# Side-chain swaps in a nanobody against a bacterial META domain protein

The site on this bacterial META domain protein posed a mixed chemical problem. An exposed strand offered backbone groups that needed precisely aligned hydrogen-bond partners, while the neighbouring helix interspersed nonpolar side chains with charged and polar ones. A binder had to cover the nonpolar surface without leaving polar groups buried and unpaired.

All structures and binding effects described here were computed rather than measured.

Target sequence: MRWMATLLMVCALATGCESDKDNGGGGKLVGTKWRLQAWSASSLDPTRFNITAEFGDAQISGTAAVNLYGGPYTASDGNFSVGDLYITQMAGSEAAMRAEAIYMDLLGQARHYEVTGTTLTLRNASHQTTLVFRSTGQKIPEF

Starting nanobody sequence: QVQLQESGGGLVQPGGSLRLSCAASGTTLSLRYMGWYRQAPGKERELVASINSGGSRLYAESVEGRFTISRDNVKNTLYLQMNSLKPEDTAMYYCRDIITDSWGQGTQVTVSS

Co-folded model of the target and the binder:
């Protein structure tokens, strides 16, 4: 009982997270699913590969062309970063393995995010757009 | 003209630790996309860990929580700290500059009781 009251008070103070200045520039990521449409690398078309990102409460996951990846992320007030990421170890074609390496590098460099409509944009520390995703028909929770 | 030289491999018991080093010459390792790969007998070479130019790290799922990649820019050296070693970690370990596709000669790690 005391823990629930303390948790509610912490949530009220931590819902300084819900003051949404954390997401005011970027929109909400939690519960959304995306497919990569464009990137800053010009040598490969990313739409030829299955590159996806799905955002849970504090975890990103998806397919990086060949392998499944995941790890922690933070997104607040247009700021974005990933922590240490983990990936499976399947072999694929040379082109798919290159696309995977490019994607994981650009994702690791991301420092800013913006969601506008069905588009998610990630930008590096210099505010240059490096990854652009399209929503994959995200399921709106009913209830 | 990048030359990469691995060291620090050896024979250890299960549960033991090793630290691999990769010394670079002909370039600096700072701001480079570097990785550790391994090849076990009868298997293809696979990524173990990488660190990008911004310091973001990527790990193979099989080494999660046990291995740490790091870089010392003063010594121009890439490291792989390997803890809680298991027999399935037995392999030749290679340092790689991922963008230039430059490889070292490898260092053997053997985990055996």
């Amino acid at each position: 009982m005391r823990w629930m009251a303390t948790l509610l008070m912490v949530c009220a103070l931590a819902t300084g997270c819900e003051s949404d200045k954390d997401n005011g520039g970027g929109g909400k990521l939690v519960g959304t699913k995306w497919r990569l449409q464009a990137w800053s690398a010009s040598s490969l078309d990313p739409t030829r590969f299955n590159i996806t990102a799905e955002f849970g409460d504090a975890q990103i996951s998806g397919t990086a062309a060949v392998n499944l990846y995941g790890g922690p992320y933070t997104a607040s007030d247009g700021n974005f970063s990933v922590g240490d990421l983990y990936i499976t170890q399947m072999a694929g074609s040379e082109a798919a393995m290159r696309a995977e390496a490019i994607y994981m590098d650009l994702l690791g460099q991301a420092r800013h995010y913006e969601v506008t409509g069905t588009t998610l944009t990630l930008r590096n520390a210099s505010h240059q757009t490096t990854l652009v995703f399209r929503s994959t028909g995200q399921k709106i929770p009913e209830f | 003209q990048v030359q990469l030289q691995e060291s620090g491999g050896g024979l250890v018991q299960p549960g033991g630790s090793l630290r691999l080093s990769c010394a670079a010459s002909g370039t600096t390792l700072s701001l480079r996309y570097m990785g550790w790969y391994r090849q076990a007998p009868g298997k293809e070479r696979e990524l173990v860990a990488s660190i990008n130019s911004g310091g973001s790290r990527l790990y193979a799922e099989s080494v999660e929580g046990r291995f740490t990649i790091s870089r010392d820019n003063v010594k121009n050296t890439l490291y792989l700290q390997m803890n809680s070693l298991k027999p399935e970690d037995t392999a030749m370990y290679y340092c790689r500059d991922i963008i230039t596709d430059s490889w070292g000669q490898g260092t053997q790690v053997t985990v055996s009781s």

Residues were numbered sequentially along each chain, not by an antibody convention. In the starting model, binder Arg57, Tyr59 and Glu61 paired backbone to backbone with the target strand at Leu85 and Ile87, and binder Tyr33 and Asn52 met the helix. In each round, a script made a swap in the parent sequence, meaning the best design up to that point.

## Round 1: Ser56Lys

Binder Ser56, in the CDR2 loop, rested against Gly108 of the target helix. When Ser56Lys was introduced, predicted binding declined sharply, and the parent sequence was retained. The variant could not be placed on the target with confidence, so no contacts explained the loss, although a long cationic side chain may have been hard to accommodate.

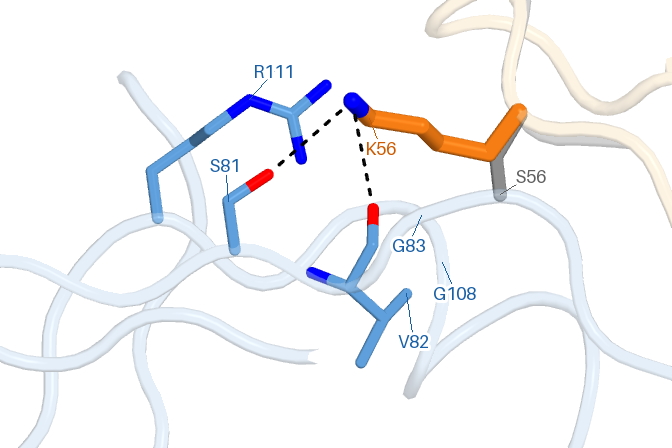
Ser56Lys near target Val82, Gly108 and Arg111, with the old side chain in gray, the new one in orange and target residues in blue. In every panel, a dashed line is a polar contact in that particular model; the text follows the consensus of the predictions, so the two can differ.

## Round 2: Asn52Thr

Binder Asn52, in CDR2, hydrogen-bonded to the backbone and side chain of target Asp105. Asn52Thr improved predicted affinity and entered the parent sequence.

Threonine gave up those bonds and packed against target Asp105 and Gly108. Nearby, the backbone of binder Gly54 gained a hydrogen bond to target Arg111, and binder Ser56 bonded to the backbone of target Gly108. The shorter, branched side chain probably let the loop settle better against the helix.

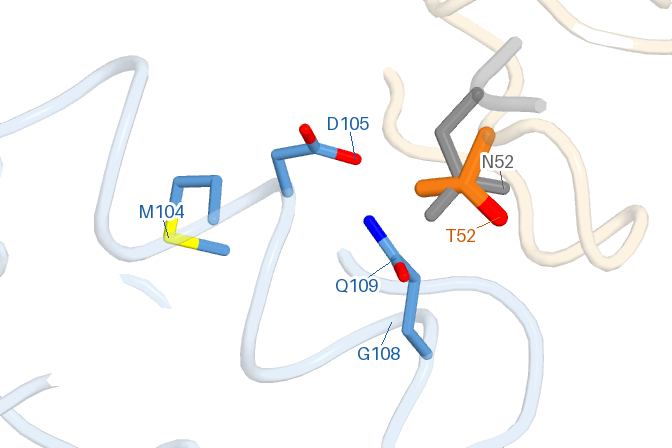
Asn52Thr with target Met104, Asp105, Gly108 and Gln109.

## Round 3: Ser56Lys with Thr52 present

Binder Ser56 now both touched target Gly108 and hydrogen-bonded to its backbone. In this setting, Ser56Lys was predicted to give a much worse binder and was discarded.

Lysine lost that bond, formed others to target Ser81 and the Val82 backbone, and packed against Val82 and Gly108. Binder Ser53 also gained bonds to the helix. However, the lysine lay close to target Arg111, and repulsion between these positive charges may have helped outweigh the gains.

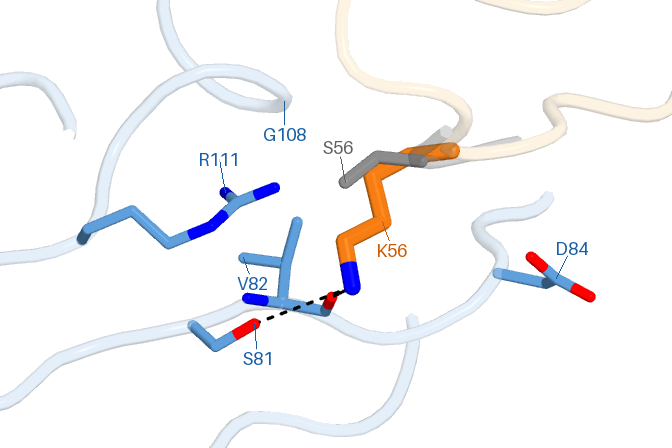
Ser56Lys with target Ser81, Val82, Gly108 and Arg111.

## Round 4: Ser53Leu

Binder Ser53, in CDR2, only grazed target Gln109. Computed affinity after Ser53Leu stood far below that of the parent sequence, which was kept. No reliable bound arrangement emerged to show why. A bulky hydrocarbon may have suited this polar part of the helix poorly.

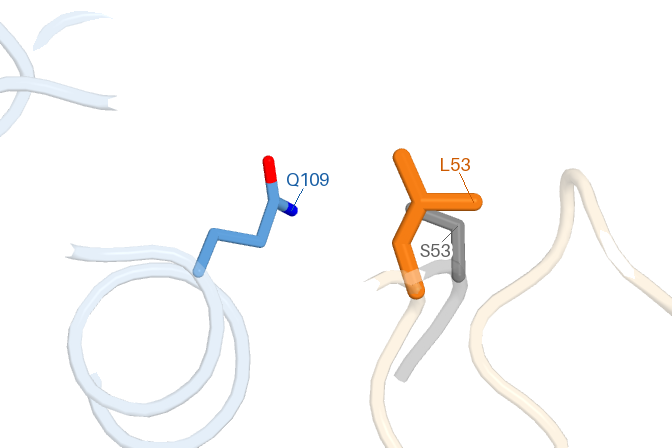
Ser53Leu beside target Gln109.

## Round 5: Leu58Trp

Binder Leu58, in CDR2, lay against target Leu85, Tyr86 and Ile87 on the strand and Met104 on the helix. Leu58Trp made for a much worse predicted binder and was rejected. Its position on the target was uncertain, but the rigid indole ring was plausibly too large for the space between strand and helix.

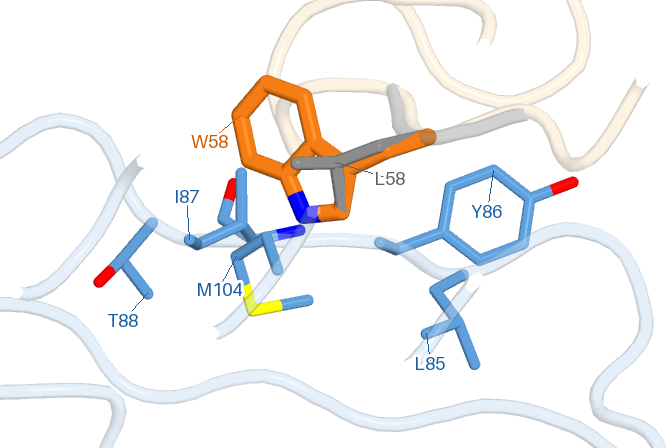
Leu58Trp overlaid on the earlier design's pose, with target Leu85, Tyr86, Ile87 and Met104.

## Round 6: Ser56Gln

Binder Ser56 still held its hydrogen bond to the backbone of target Gly108. Modelled binding after Ser56Gln was weaker, so serine stayed.

Glutamine bonded instead to the backbone of target Val82 and touched Val82 and Gly108. Binder Ser53 gained bonds to target Asp105 and Gln109, but binder Thr52 lost contact with Gly108. Since neutral glutamine cost less than lysine, extra length seemed unfavorable in itself, with positive charge a likely further penalty.

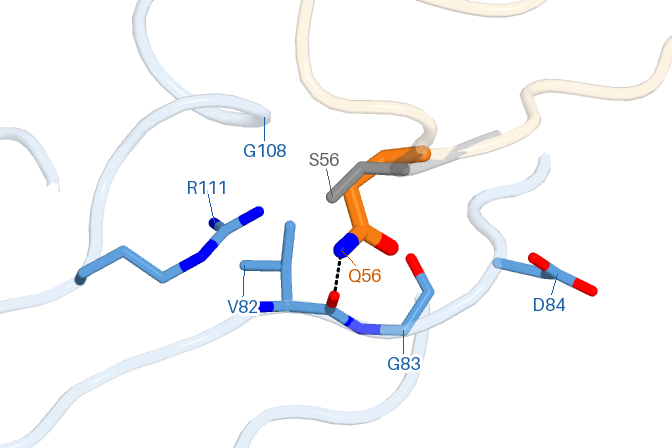
Ser56Gln with target Val82, Gly108 and Arg111.

## Round 7: Leu58Ala

Binder Leu58 spanned the nonpolar patch around target Leu85, Ile87 and Met104. When Leu58Ala was introduced, predicted binding fell steeply, and the swap was dropped. The model gave no dependable complex. A methyl group probably left too much of the patch uncovered, which, together with the tryptophan result, suggested a narrow range of acceptable sizes.

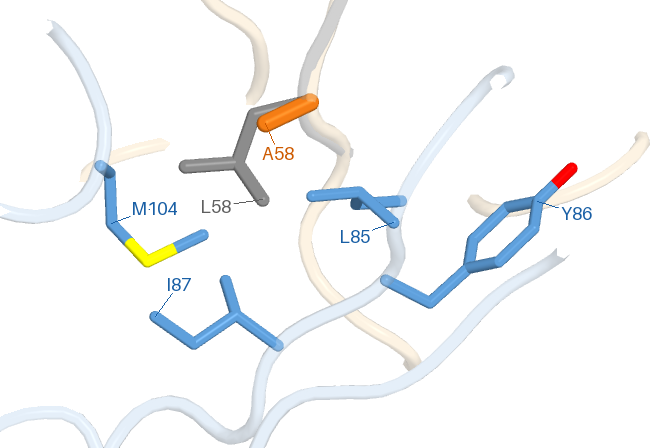
Leu58Ala overlaid on the earlier design's pose, with target Leu85, Tyr86, Ile87 and Met104.

## Round 8: Leu58Ile

Binder Leu58, in contact with target Leu85, Tyr86, Ile87 and Met104, was exchanged for its isomer. Leu58Ile raised the expected affinity and joined Thr52 in the parent sequence.

Isoleucine kept these contacts except that with Tyr86. Binder Ser53 gained hydrogen bonds to target Asp105 and Gln109, including a bond from its backbone to Asp105. Branching nearer the backbone may have improved the fit at the same nonpolar volume. The Ser53 bonds were no guarantee of improvement, having also appeared in weaker variants at position 56.

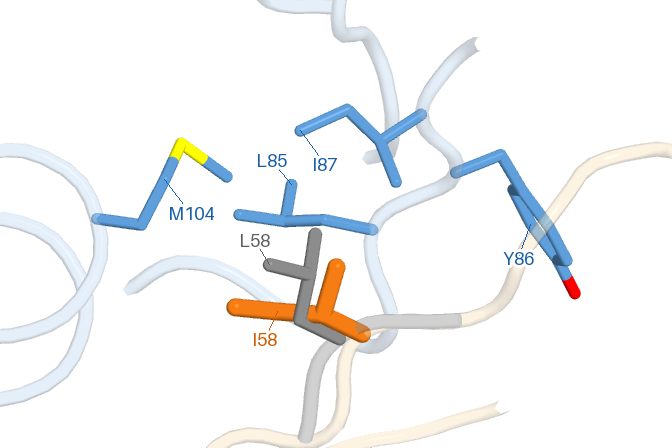
Leu58Ile with target Leu85, Tyr86, Ile87 and Met104.

## Round 9: Gly54Gln

Binder Gly54, in CDR2, hydrogen-bonded through its backbone to target Arg111. Gly54Gln was predicted to be a far poorer binder and was not carried forward. Glutamine lay against target Gln109, the Arg111 bond disappeared, and binder Thr52 no longer touched target Gly108. The added side chain may have displaced the loop.

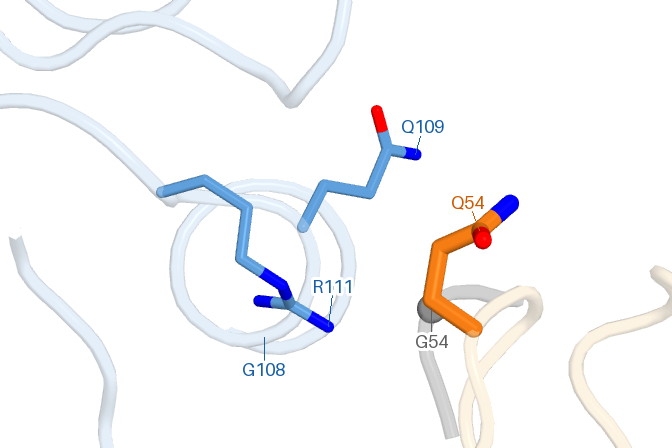
Gly54Gln with target Gly108, Gln109 and Arg111.

## Round 10: Gly54Leu

Gly54Leu put a nonpolar side chain on the binder residue whose backbone engaged target Arg111. Predicted affinity stood far below that of the parent sequence, and glycine remained. Leucine likewise met target Gln109 and lost the Arg111 bond, although binder Thr52 kept its packing. Glutamine's polarity was therefore unlikely to have been the main difficulty.

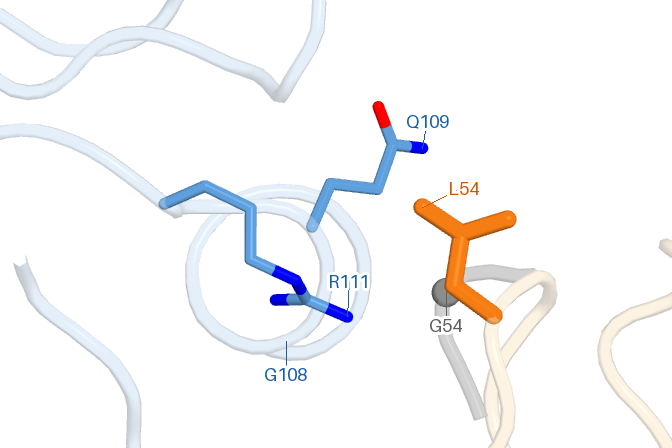
Gly54Leu with target Gly108, Gln109 and Arg111.

## Round 11: Gly54Glu

Gly54Glu added a negative charge where the binder backbone bonded to the positively charged target Arg111. It made for a much worse binder in the model and was set aside.

No salt bridge formed. Glutamate rested on target Gln109, and both the Arg111 bond and the contact of binder Thr52 with target Gly108 were lost. A complementary charge apparently offered little without the geometry to pair it.

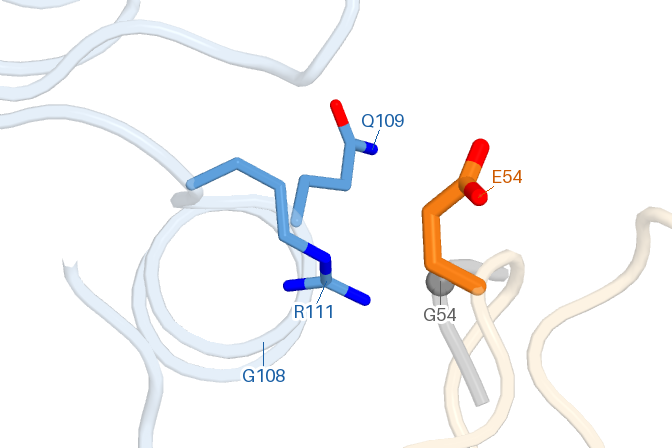
Gly54Glu with target Gly108, Gln109 and Arg111.

## Round 12: Tyr33His

Binder Tyr33, in CDR1, leaned on target Ala101 and Asp105 in the helix. Computed binding after Tyr33His was much weaker, and tyrosine was retained. Histidine touched the same residues, while binder Ile58 lost contact with target Leu85. These small changes did not fully explain the decline, though the smaller, more polar ring may have covered the helix less well.

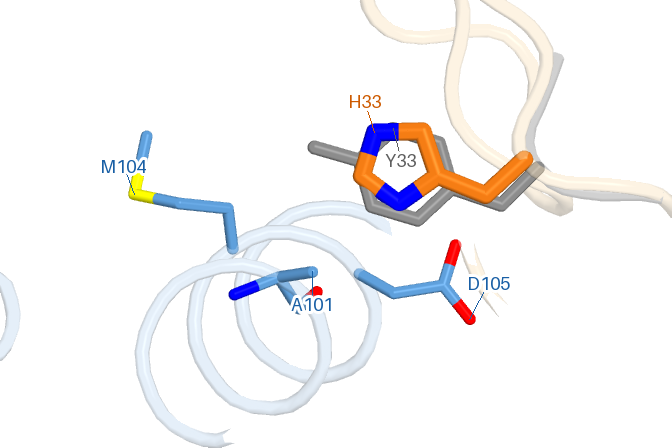
Tyr33His with target Ala101, Met104 and Asp105.

## Round 13: Ile99Leu

Binder Ile99, in CDR3, had no consistent contact with the target. When Ile99Leu was introduced, predicted binding improved, and the swap joined Thr52 and Ile58 in the parent sequence.

Leucine packed against target Ala101, Ile102 and Asp105, and its backbone hydrogen-bonded to target Arg98. Moving the branch point outward probably let it reach the helix. The reverse exchange had helped at position 58, suggesting that local shape decided between the isomers.

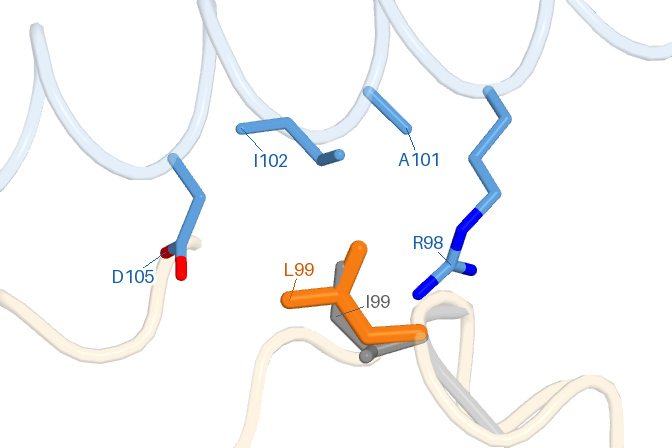
Ile99Leu with target Arg98, Ala101, Ile102 and Asp105.

## Round 14: Thr52Val

Binder Thr52 sat against target Asp105 and Gly108. Thr52Val, which replaced its hydroxyl with a methyl group, weakened predicted affinity and was rejected.

Valine kept the same packing partners, but its neighbours changed theirs. Binder Ser56 bonded to the backbone of target Gly83 instead of Gly108. At target Asp84, binder Arg57 gained a backbone hydrogen bond and binder Tyr59 lost its packing. Threonine's hydroxyl may thus have helped organize the loop without itself bonding to the target.

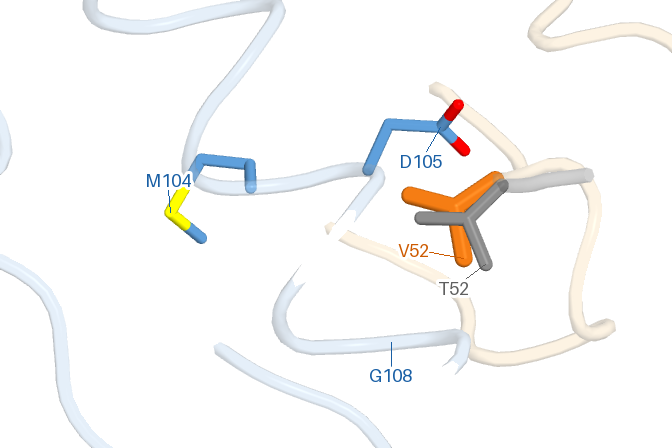
Thr52Val with target Met104, Asp105 and Gly108.

## Round 15: Gly54Ala

Gly54Ala added a methyl group to the binder glycine that bonded to target Arg111. The prediction was a roughly neutral change, and the parent sequence stayed as it was.

Alanine touched target Gln109 and lost the Arg111 bond. Binder Thr52 also lost contact with target Gly108, as did binder Leu99 with target Ile102. The Arg111 bond therefore seemed dispensable, leaving bulk as the likelier cause of the earlier losses here, although those variants had lacked Leu99.

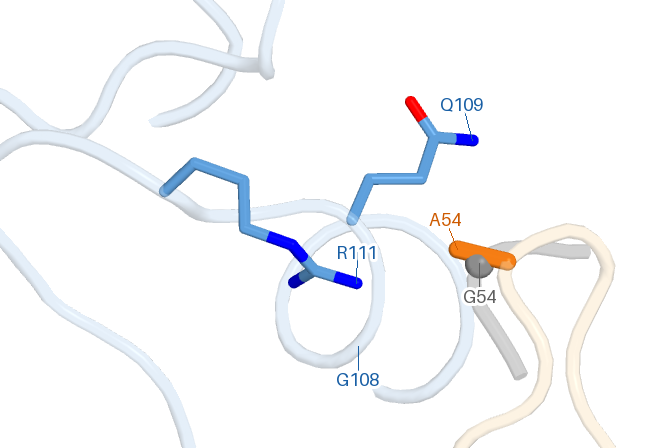
Gly54Ala with target Gly108, Gln109 and Arg111.

## Round 16: Gly54Phe

Gly54Phe placed an aromatic ring at the same binder position, still bonded to target Arg111 in the parent sequence. Expected affinity stood far below the parent's, and the swap was discarded.

Phenylalanine packed against target Gln109 without the Arg111 bond. Binder Ser53 lost its bond to Gln109, and binder Thr52 its contact with target Gly108. The contrast with alanine in the same background supported a size limit.

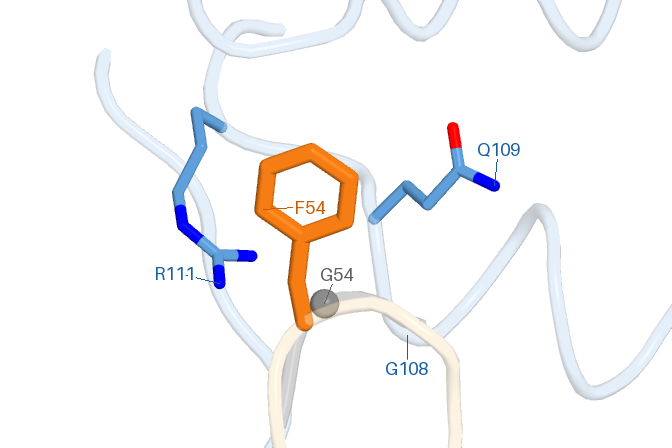
Gly54Phe with target Gly108, Gln109 and Arg111.

## Round 17: Tyr59Phe

Binder Tyr59, in CDR2, touched target Asp84 and paired its backbone with those of target Leu85 and Ile87. Tyr59Phe made for an essentially unchanged predicted binder, so tyrosine was kept. Phenylalanine preserved these interactions and added contact with target Tyr86, suggesting that the hydroxyl contributed little.

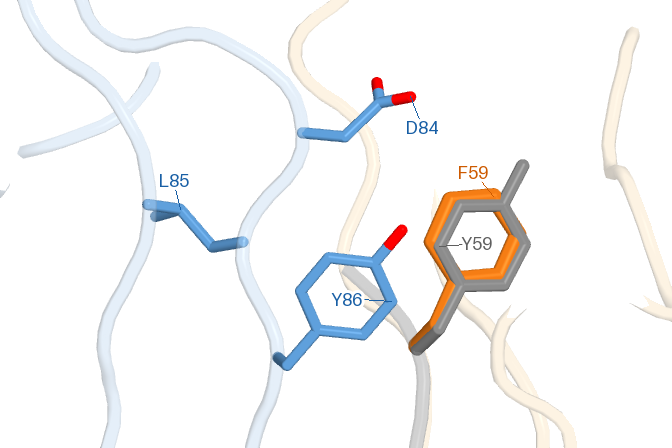
Tyr59Phe with target Asp84, Leu85 and Tyr86.

## The design with Asn52Thr, Leu58Ile and Ile99Leu

The best design overall combined Asn52Thr, Leu58Ile and Ile99Leu. Its interface was modelled with confidence, and it was predicted to bind far better than the starting nanobody.

Final nanobody sequence: QVQLQESGGGLVQPGGSLRLSCAASGTTLSLRYMGWYRQAPGKERELVASITSGGSRIYAESVEGRFTISRDNVKNTLYLQMNSLKPEDTAMYYCRDILTDSWGQGTQVTVSS

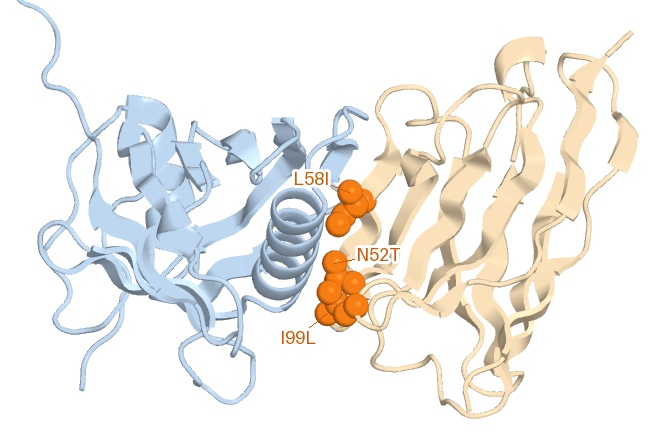
The whole final complex, with the target in pale blue, the binder in pale orange and side chains that differ from the start as orange spheres.

## What the predictions favored for this target

Along the target strand, the favored design kept backbone pairing from binder Arg57, Tyr59 and Glu61 to target Leu85 and Ile87, with either tyrosine or phenylalanine acceptable at position 59. Binder Arg57 also formed a salt bridge with target Asp84, while binder framework residues Glu46, Leu47 and Ser62 hydrogen-bonded to target Gln89. Apart from position 59, these residues were never varied, so their importance remained untested.

Toward the helix, the predictions favored closely fitted side chains on the binder: isoleucine at 58 against target Ile87 and Met104, leucine at 99 against target Ala101 and Ile102, and tyrosine at 33 against target Ala101 and Asp105. Beside target Asp105, Gly108, Gln109 and Arg111, they favored a compact CDR2, with threonine at 52, serine at 53 and 56, and glycine or alanine at 54.

They disfavored bulky residues at binder positions 53 and 54, longer ones at 56 (especially a positive charge near target Arg111), much larger or smaller ones at 58, valine at 52 and histidine at 33.